# Fitting a minibinder to a Ramlibacter surface antigen domain

A surface that mixes hydrocarbon side chains with polar groups poses a double problem: a binder must cover the nonpolar patches while replacing the hydrogen bonds that buried polar atoms once made with water. The target here, a surface antigen domain-containing protein from Ramlibacter, presents such a surface across its helices, strands and loops. All structures and effects on binding are computed, not measured.

Target sequence: MQPLAWTLLAGLGVACPLAWSQGVRSAQDTPLAMFDDEDIRLMQGAIQQALDSGQRVEWRNDKTRSRGTATPSPAATENCRNLAVENRHKSKVGNMKYQFCKVDGTWKAVS

Starting 84-residue minibinder: MDEKIAKKILNFYKEFKRLYEKNPLEALFKAEKFFSKNPRQLAYFMKQFQVDPEELLSGSGEKIEKFLEKILKYLGFEDFDEED

Co-folded model of the target and the binder:
Amino acid sequence: MQPLAWTLLAGLGVACPLAWSQGVRSAQDTPLAMFDDEDIRLMQGAIQQALDSGQRVEWRNDKTRSRGTATPSPAATENCRNLAVENRHKSKVGNMKYQFCKVDGTWKAVS
Amino acid sequence: MDEKIAKKILNFYKEFKRLYEKNPLEALFKAEKFFSKNPRQLAYFMKQFQVDPEELLSGSGEKIEKFLEKILKYLGFEDFDEED
């Protein structure tokens, strides 16, 4: 869990304590860190729509030169869906992976 | 010094609680943005409280709220006490 060990692994993604330190540093350079409130609302709306429909959804904000896609896929559990999110802000690209499960009519991130 | 980060966390905590009631997904993504904008400060608190960041960010809004409350209490902000 050494802070210094995590500065060089920006391209490997995140999922563990060491990756958290790297993900935190990578997150500073990712599109999500640069998104304004409208970008967040557009991204959230696209993700909600993708989870509900099971279809890929795209969004775009020309004011910030931001855009993204949300691509759902089946998860092992029937009330859940995997979601691959690609975000872009200007020349920067970031990818995130989530699993959402529908609990009492609401999609909640479980991973 | 610590006053700057304490104020940022307090303001975000209030916004997060308000937003989570209306739109949990939007609140989650704003929390991810907030953590990505303040990585060194939040990493310190995650270590102090032994919080798994993957579980925190992929979990329910309750975990995020509790984490922020712990930070505020640690920094001396006890007047925000609001019962769940």

The binder's second helix supplies most of the initial contacts. Mutations always belong to the binder, and target residues are identified as such.

## E32->T, R40->K and A43->F

Compared with the starting design, the binder carrying these mutations shows a predicted loss of affinity. Originally, E32 hydrogen-bonds to target Y98, A43 rests against target W20, and R40 has no steady partner. The variant cannot be placed reliably on the target. Threonine may be too short or phenylalanine too bulky, but their effects cannot be separated.

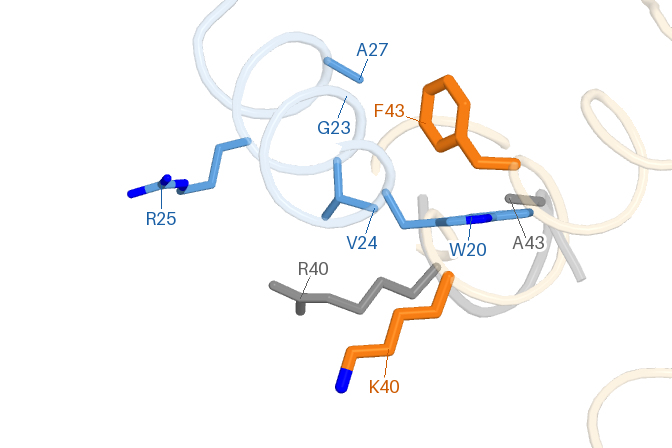
A43->F and R40->K near target W20, V24 and R25, with old side chains gray, new ones orange and target residues blue. Here and below, any dashes link polar atoms that lie close in one sampled model; the description keeps to bonds found in a majority of the models.

## N23->L and M46->P

This variant is predicted to bind more weakly than the starting design. Leucine cannot make the hydrogen bond from loop residue N23 to target Q44. M46 has no steady contact, but proline may disrupt its helix. No dependable binding geometry emerges.

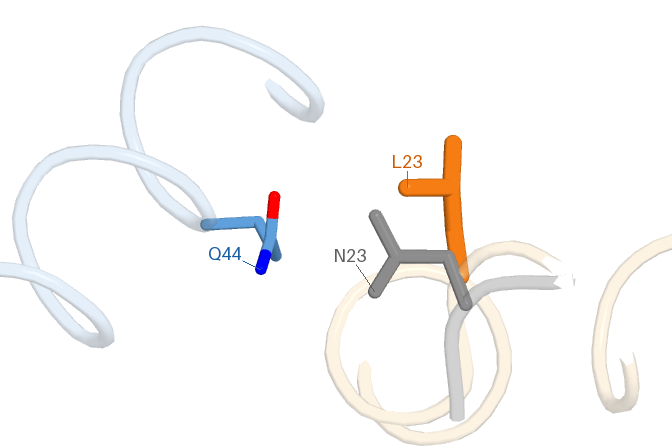
N23->L beside target Q44, with the variant laid onto the earlier design's pose.

## E32->Q, P39->L and P53->V

With these mutations, no change in binding is predicted. Q32 keeps the hydrogen bond to target Y98, suggesting that the charge is dispensable. L39 and V53 add contacts with target V24, without evident benefit. The starting design is retained.

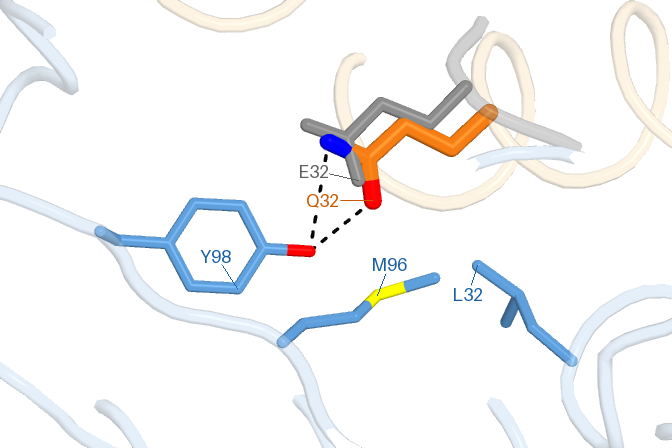
E32->Q with target L32, M96 and Y98.

## N23->Q, L42->M and A43->T

For binding to the target, these mutations are predicted to be inconsequential. Q23 loses the hydrogen bond to target Q44, which therefore seems expendable. T43 still touches target W20, and position 42 remains without a partner.

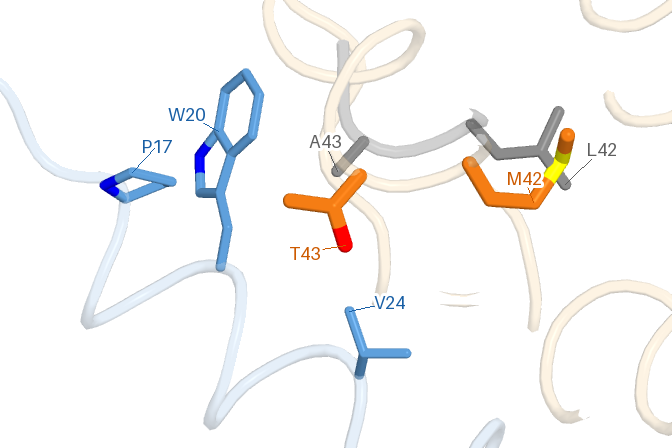
A43->T and L42->M near target P17, W20 and V24.

## F29->L and G59->W

Compared with the starting design, this binder shows no change in predicted affinity. In a shifted pose, L29 keeps phenylalanine's contacts with target M43, Q44 and I47, exchanging target Y98 for I40. This largely hydrophobic patch apparently needs no aromatic ring. W59, like glycine, only grazes target A109.

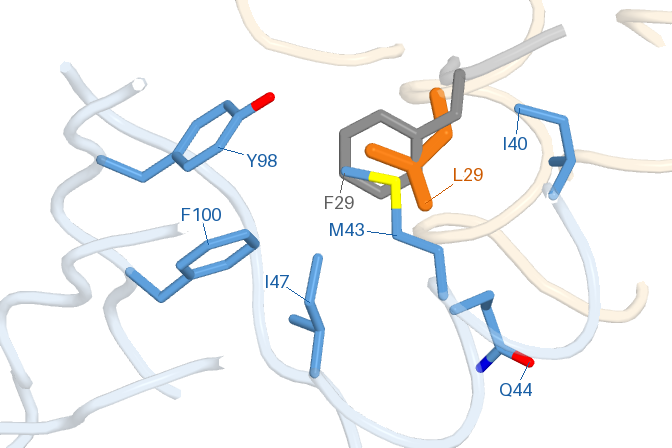
F29->L among target I40, M43, I47 and Y98.

## L25->S and S36->M

This variant is expected to bind more weakly than the starting design. Serine removes much of the hydrocarbon that L25 lays against target Q44 and F100, while methionine may crowd the space where S36 meets target A27. With no reliable model of the complex, either could be responsible.

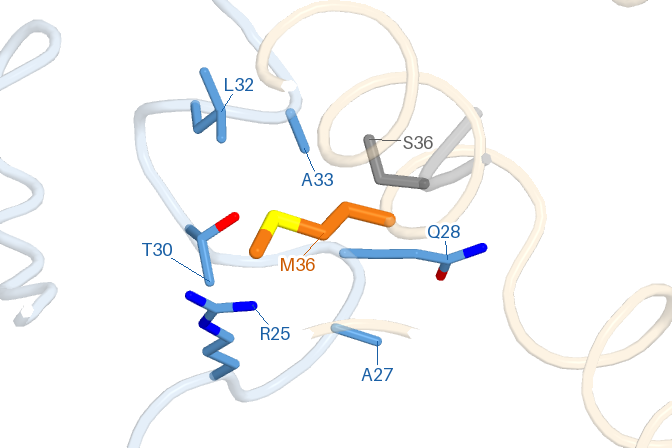
S36->M near target A27, Q28, L32 and A33.

## L25->I, S36->A and P39->A

These mutations give a far better binder in the prediction. I25 keeps leucine's contacts with target Q44 and F100 and adds I47 and Q48. A36 reaches target A33 as well as A27, and A39 reaches target V24 as well as Q28.

Closer nonpolar packing probably contributes, as may alanine's preference for helices, although no single mutation can be credited. This becomes the best design so far.

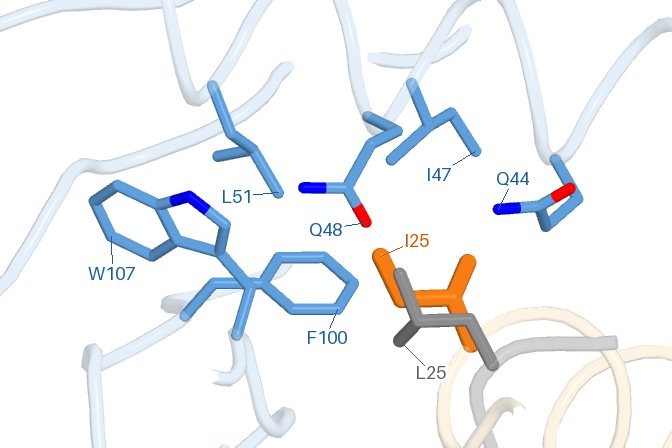
L25->I against target Q44, I47, Q48 and F100.

## E26->L and F29->M

For binding to the target, this pair is predicted to be beneficial. The partners are unchanged: target Q44 for position 26, and target M43, I47 and Y98 for position 29. Flexible methionine may fit more comfortably, and leucine may be easier to bury than a carboxylate, but the contacts alone do not explain the gain. Both mutations are carried forward.

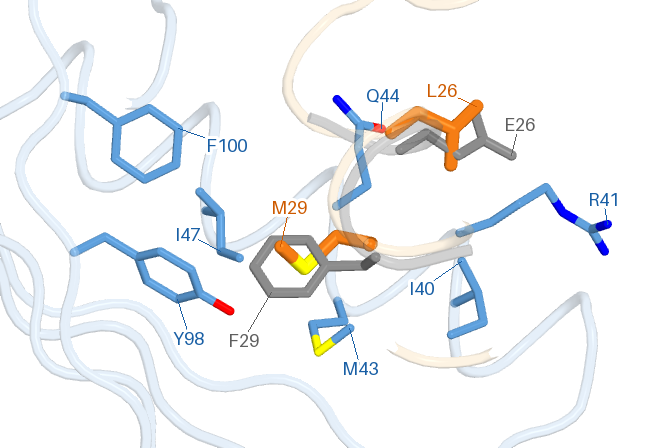
F29->M and E26->L near target M43, Q44, I47 and Y98.

## L26->Y, M46->F, K47->E and K63->R

Compared with the best design so far, this binder shows a predicted gain in affinity. Y26 extends beyond target Q44 to I40 and R41, and binder K30 forms a salt bridge with target D37. F46 loses methionine's contact with target W20, whereas E47 keeps lysine's and adds target C16. R63 preserves the hydrogen bond to target S111. Broader coverage may explain the gain, and all four are kept.

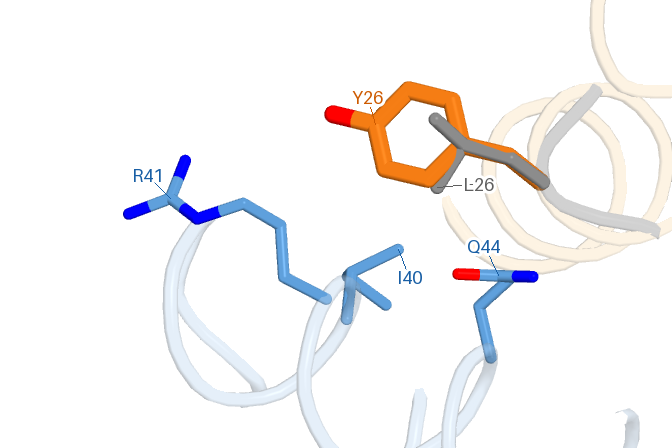
L26->Y beside target I40, R41 and Q44.

## M29->Y, K33->R, E54->G and R63->A

This variant is predicted to bind far more weakly than the best design so far, and its position on the target is uncertain. Tyrosine may push a hydroxyl into the hydrophobic patch that M29 occupies. Alanine cannot reproduce R63's hydrogen bond to target S111, and glycine may loosen the third helix. Arginine retains the charge of K33, which bonds to the backbone of target F35.

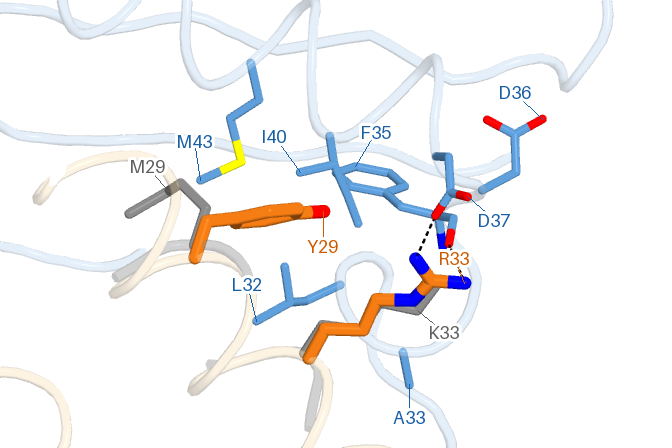
M29->Y and K33->R near target F35, D37, I40 and M43.

## R40->E and D79->N

Here the prediction is no change in binding. E40 rests on target V24, which arginine only brushes, while loop position 79 has no steady contact. Even a charge reversal at 40 seems tolerated. Neither mutation is kept.

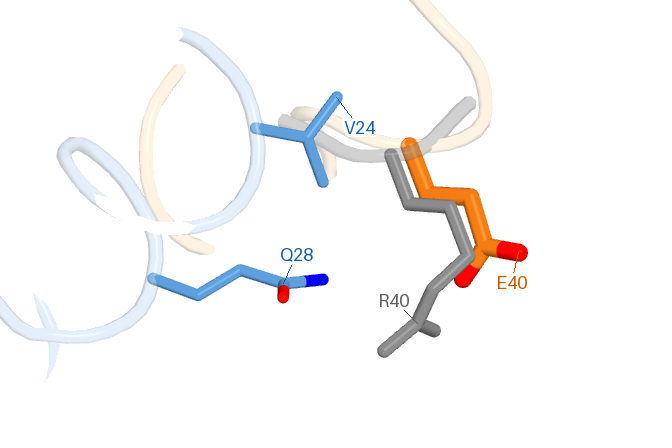
R40->E near target V24 and Q28.

## K33->P, A43->E, L57->G and S58->A

For binding to the target, this set is predicted to be very harmful. P33 still touches target I40 but loses the hydrogen bond to the target F35 backbone, and it may kink the main binding helix. E43 brings a charge against target W20 and V24, while G57 and A58 thin already light contacts with the target strand around Y98. Several effects may combine.

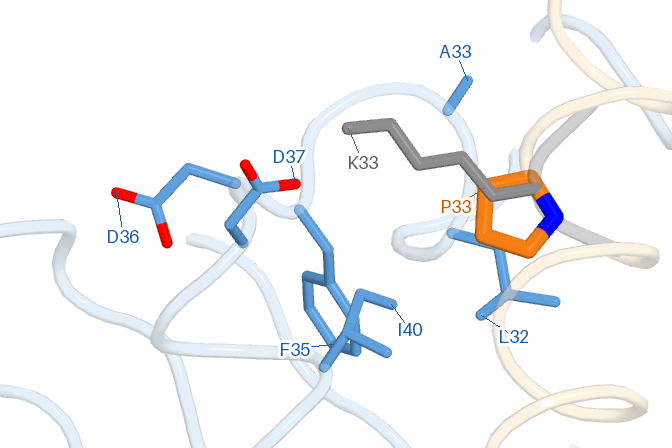
K33->P near target F35, D37 and I40.

## Y20->K and M29->A

Compared with the best design so far, this binder shows a large predicted loss of affinity. M29 lies against target M43, I47 and Y98, but alanine only skims target I40 and M43, probably leaving the patch underfilled. K20 also loses tyrosine's light contact with target K108 and may be repelled by it.

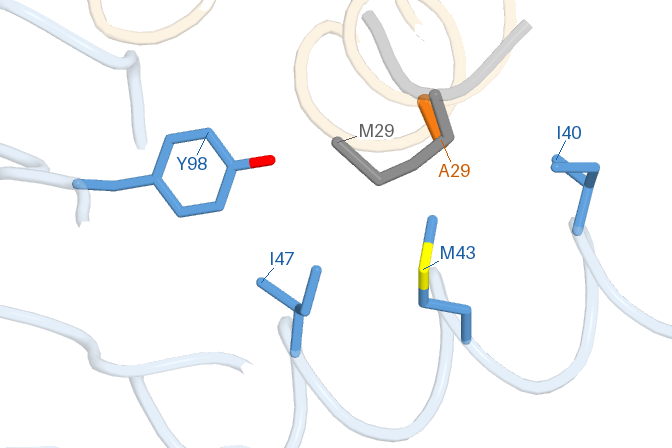
M29->A with target I40, M43, I47 and Y98.

## N23->M, K37->W, A43->V and L57->Y

This variant is expected to bind more weakly than the best design so far. M23 loses contact with target Q44, and V43 with target W20. W37 trades target A33 for M34 and a backbone hydrogen bond to target Q28, while Y57 meets target A27. The larger side chains may disturb the overall fit, since binder Y26 also loses target R41.

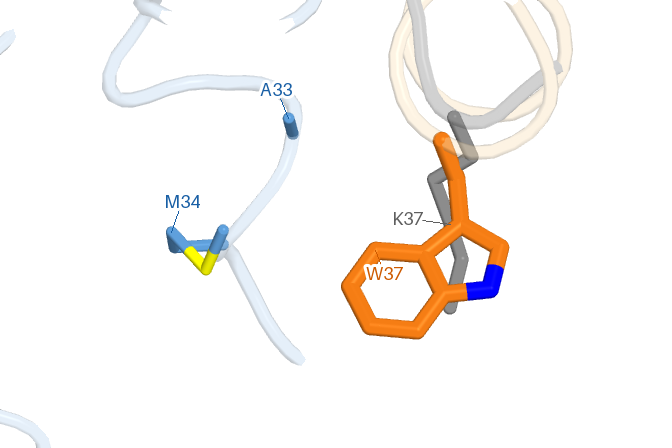
K37->W near target A33 and M34.

## E32->Q, K33->R, A36->V and K37->G

These mutations leave predicted binding about the same. Q32 again bonds to target Y98. R33 keeps the bond to the target F35 backbone, adds one to the target D36 backbone, and pairs with target D37. V36 adds target A27 and L32. Losses may offset these gains: binder K30 loses its salt bridge, I25 leaves target F100, and G37 scarcely reaches target A33. The set is not kept.

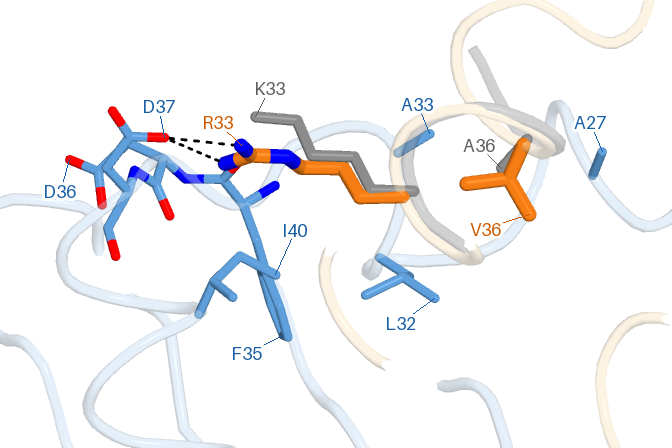
K33->R and A36->V near target A27, L32, F35 and D37.

## F12->E, E15->K, Y26->L and S58->Q

For binding to the target, this set is predicted to be beneficial. Where serine only grazes the target strand, Q58 lies against target M96 and hydrogen-bonds to the target K97 backbone. That plausibly helps, although positions 12 and 15, which lack steady contacts, could act through the fold. L26 gives up target I40 and R41, and binder K30 loses its salt bridge, so neither feature appears essential. All four mutations are kept.

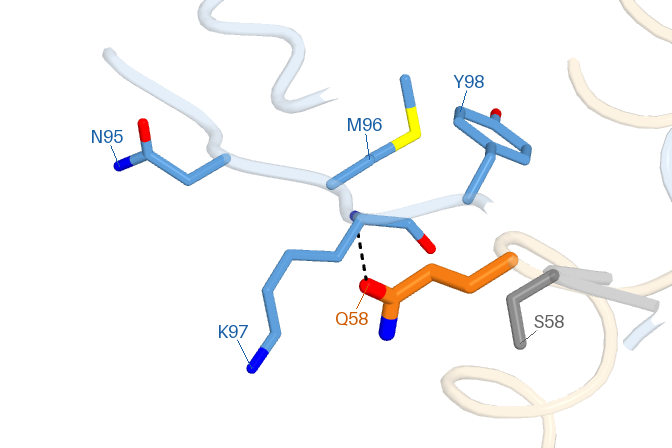
S58->Q beside target N95, M96, K97 and Y98.

## The resulting design

That variant is the best overall, with a confidently modelled interface and far better predicted binding than the starting design.

Final sequence: MDEKIAKKILNEYKKFKRLYEKNPILALMKAEKFFAKNARQLAYFFEQFQVDPEELLQGSGERIEKFLEKILKYLGFEDFDEED

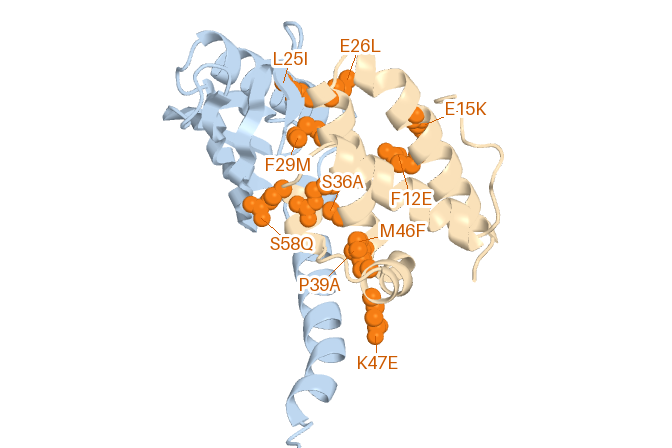
The final complex, with the target pale blue, the binder pale orange and side chains that differ from the start as orange spheres.

## What the target wants

The predictions favor a hydrophobic core on the binder's second helix: isoleucine at 25 against target Q44, I47 and Q48, leucine or tyrosine at 26, and a substantial nonpolar side chain, such as methionine, at 29 against target M43, I47 and Y98. Alanines at 36 and 39 suit the neighboring surface around target A33, V24 and Q28.

Around this core, they favor hydrogen bonding: glutamate or glutamine at 32 for target Y98, lysine or arginine at 33 for the target F35 backbone, glutamine at 58 for the target K97 backbone, and arginine or lysine at 63 for target S111.

They disfavor sets of mutations that put small residues at 25 or 29, tyrosine at 29, bulky ones at 36 or 43, or new prolines within the second helix. Because every variant combines mutations, these preferences remain inferences.